Nanobody design against an AraC family transcriptional regulator

The site on this target, an AraC family transcriptional regulator from Burkholderiaceae, poses a problem of mixed chemistry. Its helices and neighboring loops carry nonpolar side chains alongside polar and charged ones, so a binder must cover greasy surface without stranding groups that need water or a partner. The structures are models, and whether a mutation strengthens, weakens or maintains binding is decided by computation, not experiment.

Target sequence: MPSGWLALAADARLGPSVQAVLQAPEKPWTVESLGDTSAMSRATYARHFRERAGMSVGAFVAQIRMMHACALLQDTQRGQAEIGQAVGYQSEAAFGKAFRAVLGTTPGRWRRAQRES

Starting nanobody: QVQLVESGGGLVQAGDSLRLSCAASGRTSSIKVMGWFRQAPGKERERVASIILIMGRIDYADSVKGRFTISRDNAKRTLYLQMNTLKPEDTAVYYCAALDGDYTLYWGQGTQVTVSS

Residues are numbered sequentially along each chain, not by an antibody scheme. Mutations are always in the binder, and the starting nanobody is the first running best.

Candidate 1. The Y103W, L105V variant, altered in CDR3, is predicted to enhance affinity. Y103 lies against target Q19 and L22, whereas the larger tryptophan reaches W5, A9, V18, L22 and F60. Position 105 trades target A10 for L6. The broader nonpolar contact plausibly explains the gain, though neither mutation is tested alone. Both carry forward.

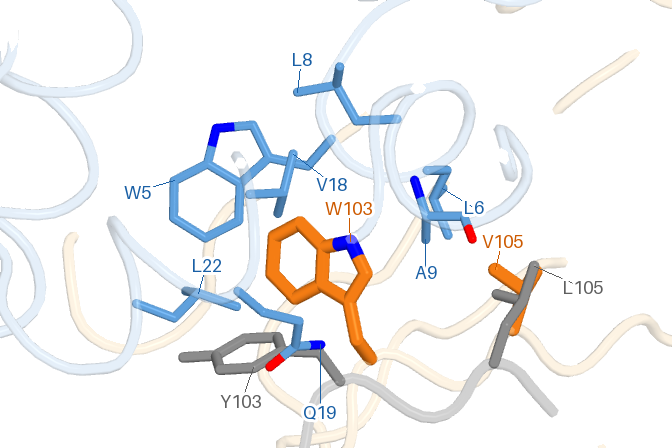
Y103W and L105V near target W5, L6, A9 and L22, with old side chains gray, new ones orange and target residues blue. Dashes in these pictures mark polar contacts in a single prediction; only those that persist from model to model count as bonds in the text.

Candidate 2. Built from the running best, the R57L, V105L variant is the stronger binder in the model. In CDR2, R57 gives up a hydrogen bond to the backbone of target V102 for a leucine that only grazes the target. The restored L105 covers target A9 and A10, while binder I52 and D59 gain target S3 and P2, respectively. The added packing may outweigh the lost bond. Both mutations are kept.

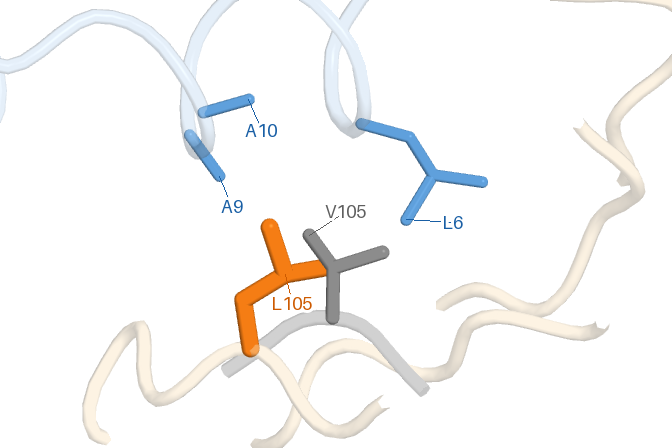
V105L beside target L6, A9 and A10.

Candidate 3. G101S with W103L is expected to make the binder less sticky toward the target. Position 101 in CDR3 has no stable contact either way. Leucine at 103 retains target V18 and L22 and adds Q19, but loses W5, A9 and F60, suggesting that it cannot span the same surface as tryptophan. Neither mutation is kept.

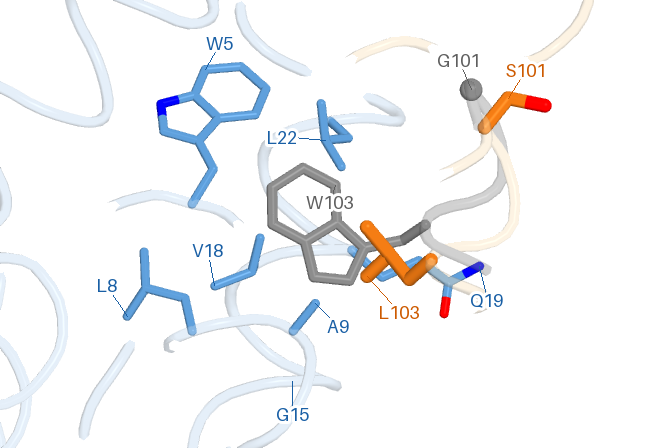
W103L and G101S, with target W5, A9, V18, Q19 and L22.

Candidate 4. The V33Y, W103I variant sharply reduces predicted affinity. In CDR1, tyrosine meets target W5 and L6 just as valine does. Isoleucine at 103 holds target A9, V18 and L22 but lets go of the aromatic W5 and F60. The smaller side chain may again be costly, and the tyrosine may also fit poorly. The running best stands.

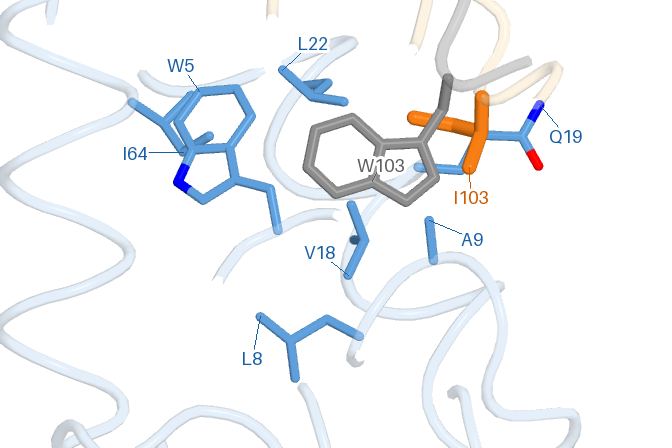
W103I among target W5, A9, V18 and L22.

Candidate 5. Made from the running best, the V33Y, I54F variant is computed to be a much weaker binder. In CDR2, F54 keeps isoleucine's contacts with target M67, C70 and A71 and adds a backbone hydrogen bond to Q74. However, the binder shifts: Y33 loses target W5, binder M55 leaves target M66 and M67, and binder E44 nears the like-charged target D11. The two rings may be too bulky, and both are dropped.

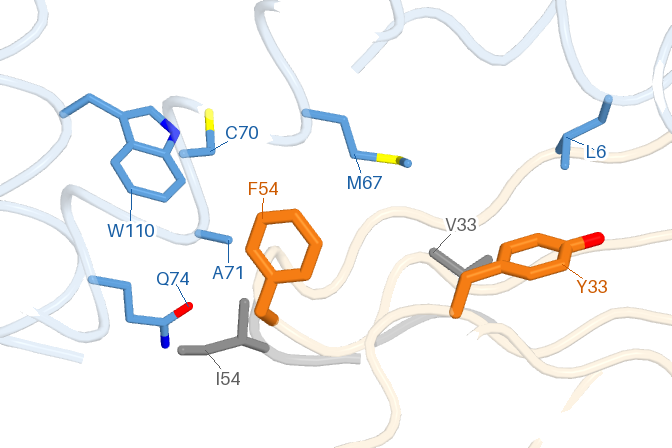
I54F and V33Y near target L6, M67, C70, A71 and Q74, with the old binder laid onto the new pose.

Candidate 6. L57I, D59I and L105P leave the binder far less sticky in the model. Position 57 remains marginal. In CDR2, D59 contacts target P2 and S3 and hydrogen-bonds to the S3 backbone, whereas isoleucine makes no lasting contact. P105 abandons target A9 and A10, and proline may also constrain CDR3. Losses at two separate spots probably add up, and nothing carries forward.

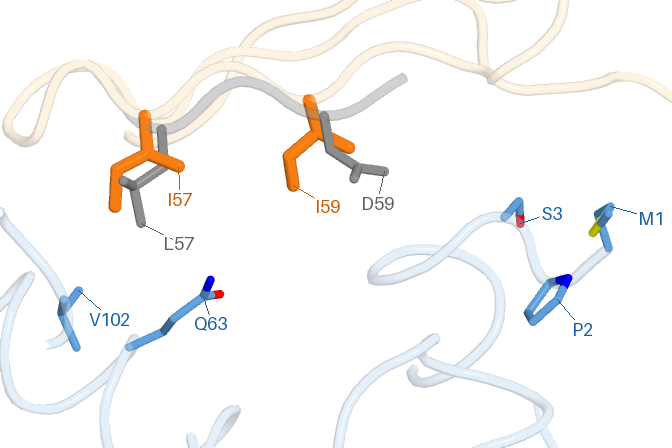
D59I and L57I, with target P2, S3, Q63 and V102.

Candidate 7. The S50D, I52S, L57M variant, altered throughout in CDR2, is predicted to raise affinity. D50 hydrogen-bonds to target S3, whose backbone the serine bonded, and also touches L6. S52 surrenders isoleucine's contacts with target S3 and W5, while the flexible M57 reaches target P2 and L103. The binder shifts, bringing framework F37 onto target A10 and framework E44 into a salt bridge with target R52, though also near D11. The gain may come from this reseating as a whole. All three mutations join the running best.

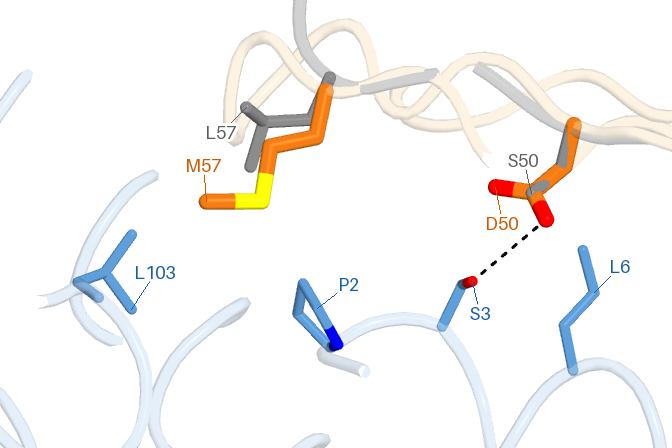
S50D and L57M near target P2, S3, L6 and L103, with the old binder laid onto the new pose.

Candidate 8. Derived from the new running best, the I54T, M55S, D102Y variant is a much weaker binder by prediction. I54 covers target M67, C70 and A71, and M55 covers target P2, M67 and L103. Their small polar replacements keep only a hydrogen bond from T54 to the backbone of target M1. In CDR3, Y102 loses the backbone hydrogen bond to target Q23. The binder docks differently, probably for lack of a nonpolar CDR2 anchor, and the variant is set aside.

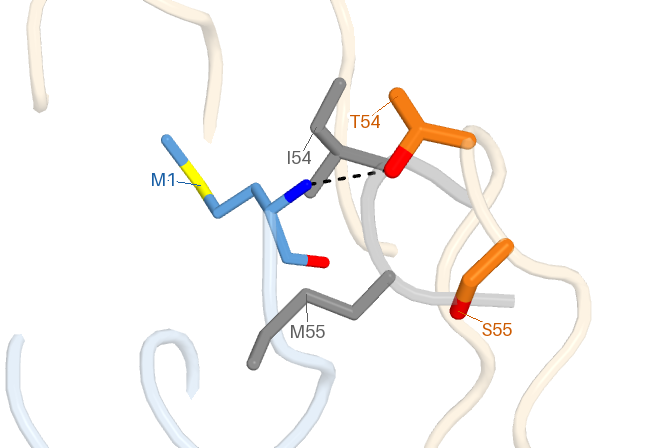
I54T and M55S with target M1, the old binder laid onto the new pose.

Candidate 9. I54P, D59T and L99F are expected to render the binder far less sticky. P54 retains only target C70, and position 59 moves from target M1 to P2 and S3. In CDR3, L99 bridges target W5, L22 and M67, whereas phenylalanine meets W5, L6 and A9. Both 54 and 99 thus leave target M67, a possible source of the loss. None is retained.

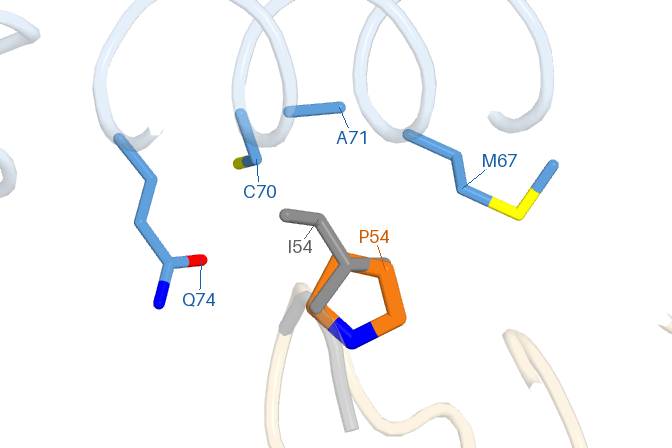
I54P beside target M67, C70, A71 and Q74.

Candidate 10. The K32Y, I54T, W103A variant greatly lowers computed affinity. In the running best, W103 now rests on target L22, M67, H68 and A71, with backbone hydrogen bonds to Q19 and Q23. Alanine merely contacts Q19 and L22, and T54 only skims the target. The binder shifts, and Y32 in CDR1 gains target L22, M67 and A71, where lysine just brushed A71, but this apparently cannot compensate. The running best is unchanged.

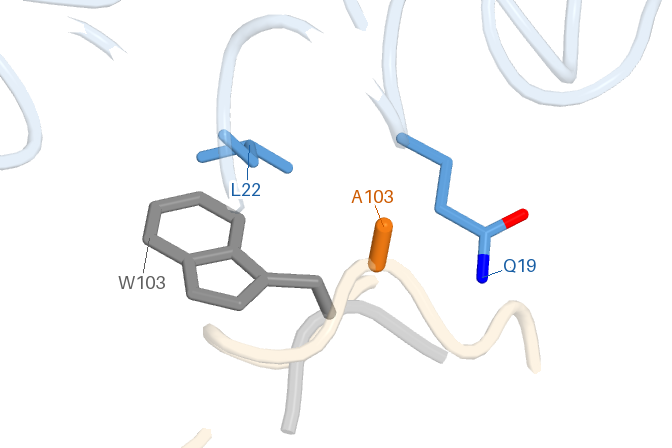
W103A near target Q19 and L22, with the old binder laid onto the new pose.

Candidate 11. Built on the running best, the D50A, D102T, L105Q variant is modelled as a much weaker binder. A50 loses the hydrogen bond to target S3 and the contact with L6, while T102 preserves the backbone bond to target Q23. Q105 leaves target L6 for A9 and a hydrogen bond to Q19, and binder K32 gains a salt bridge with target D75. These polar gains seem not to repay what is lost around S3 and L6. The mutations are discarded.

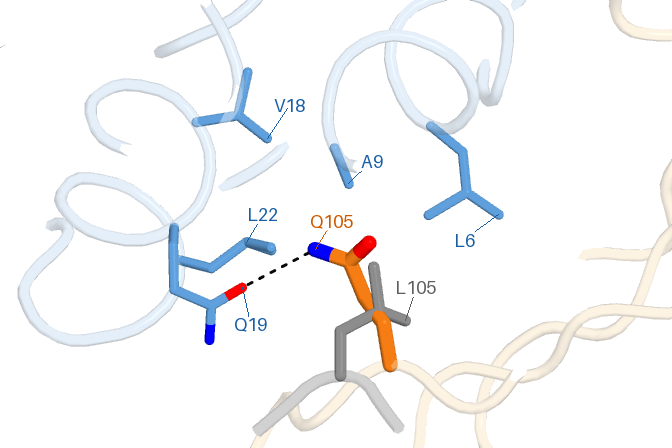
L105Q among target L6, A9, Q19 and L22.

Candidate 12. D50T with I54L makes the binder less sticky according to the model. T50 still hydrogen-bonds to target S3 but no longer touches L6, and framework R47 loses target L6 and A7. L54 contacts the same target residues as isoleucine. Keeping the bond and the nonpolar patch may be why this decline is milder than in other candidates mutated at 50 or 54 so far. Neither mutation is adopted.

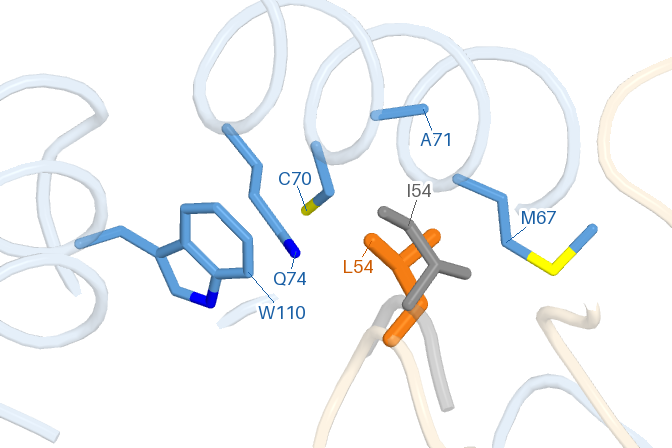
I54L against target M67, C70 and A71.

Candidate 13. The L99R, T104I variant is predicted to cut affinity severely. No reliable complex emerges, so its contacts cannot be read. In the running best, T104 in CDR3 only brushes target Q19 and Q23, but L99 sits against target W5, L22 and M67, where a charge would probably be costly to bury. Both mutations are dropped.

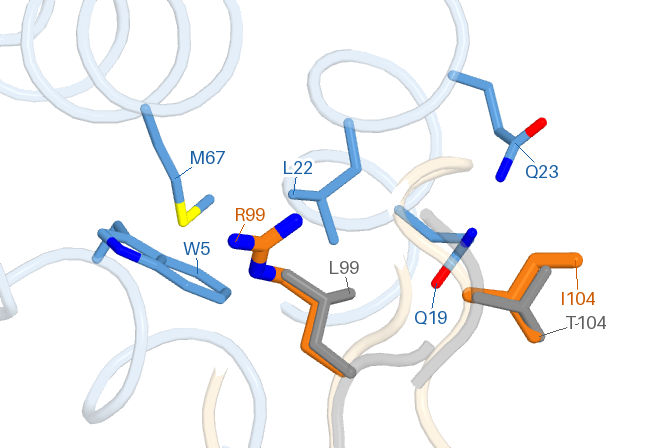
L99R and T104I near target W5, Q19, L22, Q23 and M67, with the variant laid onto the earlier design's pose.

Candidate 14. Made from the running best, the D50K, I54G variant is expected to be a far weaker binder. Its placement is again too uncertain to interpret. Lysine reverses the charge beside target S3, and glycine removes the side chain covering target M67, C70 and A71, so either could be responsible. The running best stays.

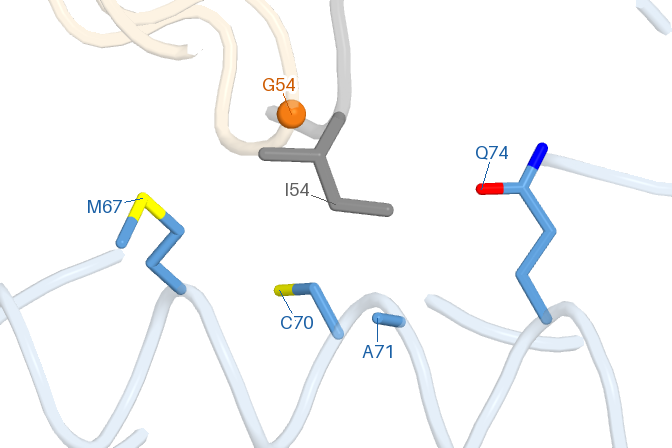
I54G with target M67, C70, A71 and Q74.

Candidate 15. D50L and I54T leave the binder much less sticky by prediction. L50 touches target S3 and L6, but its side chain cannot hydrogen-bond, and T54 holds only target A71. Framework F37 loses target A10, and R47 loses target L6 and A7. Each mutation appears to put the wrong polarity at its position, and neither is kept.

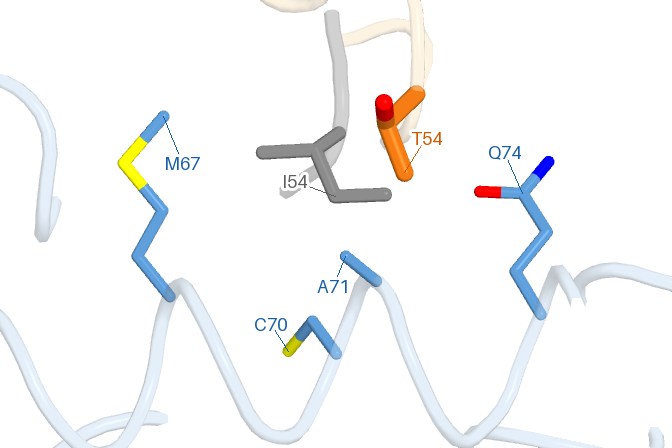
I54T beside target M67, C70, A71 and Q74.

Candidate 16. The I54Y, D59G, D102V variant strongly reduces modelled affinity. Y54 keeps target M67 and C70 but loses A71, G59 leaves target M1, and binder V102 lacks the backbone bond to target Q23. The binder shifts, pulling framework F37 and R45 off target A10. As in candidate 5, a ring at 54 may disturb the seating. Nothing carries forward.

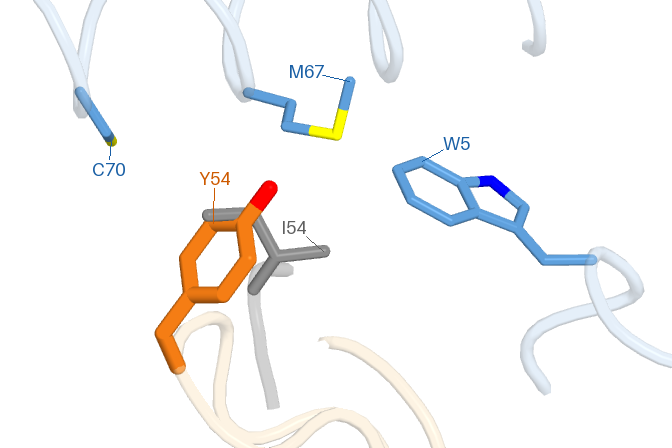
I54Y near target W5, M67 and C70, with the old binder laid onto the new pose.

Candidate 17. Built from the running best, the K32N, D50S, M57L variant is a much weaker binder in the calculation. N32 gains target M67. S50 bonds to the backbone of target S3 but loses L6, and L57 gives up methionine's packing on target P2 and L103. The binder shifts and E44 loses its salt bridge with target R52. This partial reversal of candidate 7 suggests that D50, M57 or both support its pose. The variant is not adopted.

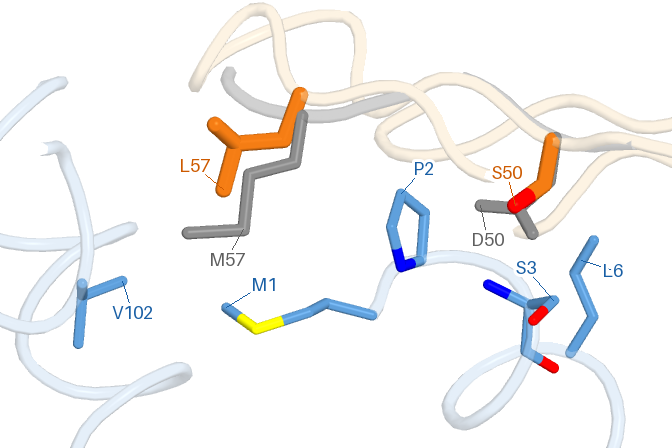
D50S and M57L near target P2, S3, L6 and V102, with the old binder laid onto the new pose.

The best design overall is candidate 7, which differs from the start by S50D, I52S, R57M and Y103W. It is predicted to bind far better than the starting nanobody, with a confidently modelled interface.

Final sequence: QVQLVESGGGLVQAGDSLRLSCAASGRTSSIKVMGWFRQAPGKERERVADISLIMGMIDYADSVKGRFTISRDNAKRTLYLQMNTLKPEDTAVYYCAALDGDWTLYWGQGTQVTVSS

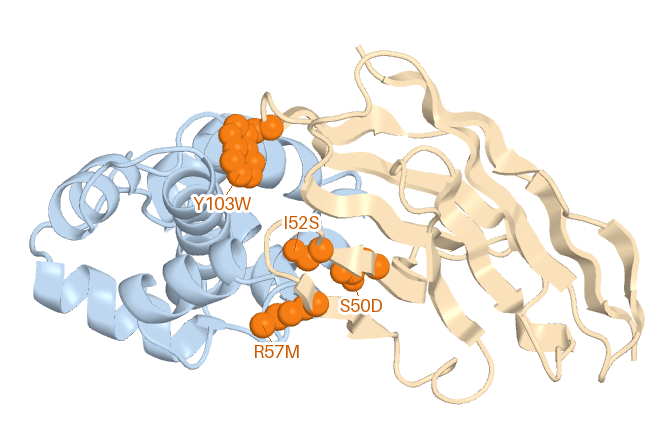
The final complex, with the target pale blue, the binder pale orange and side chains that differ from the start as orange spheres.

The predictions favor nonpolar coverage centered on target M67, although no mutation is tested alone. In CDR3, that means a large aromatic at 103, against target L22, M67, H68 and A71, and leucine at 99, against target W5, L22 and M67. In CDR2, it means a medium aliphatic at 54, preferably isoleucine, and methionines at 55 and 57 reaching target P2 and L103.

Around this core, the models prefer aspartate at 50, bonded to target S3 and touching L6, with L105 also on L6 and D102 making a backbone bond to target Q23. The framework contributes too: F37, R45, R47 and W107 cover target L6, A7 and A10 between them, and E44 pairs with target R13 and R52. The predictions argue against shrinking 103, putting a charge at 99, replacing D50, and placing aromatic, polar or very small residues, or proline, at 54.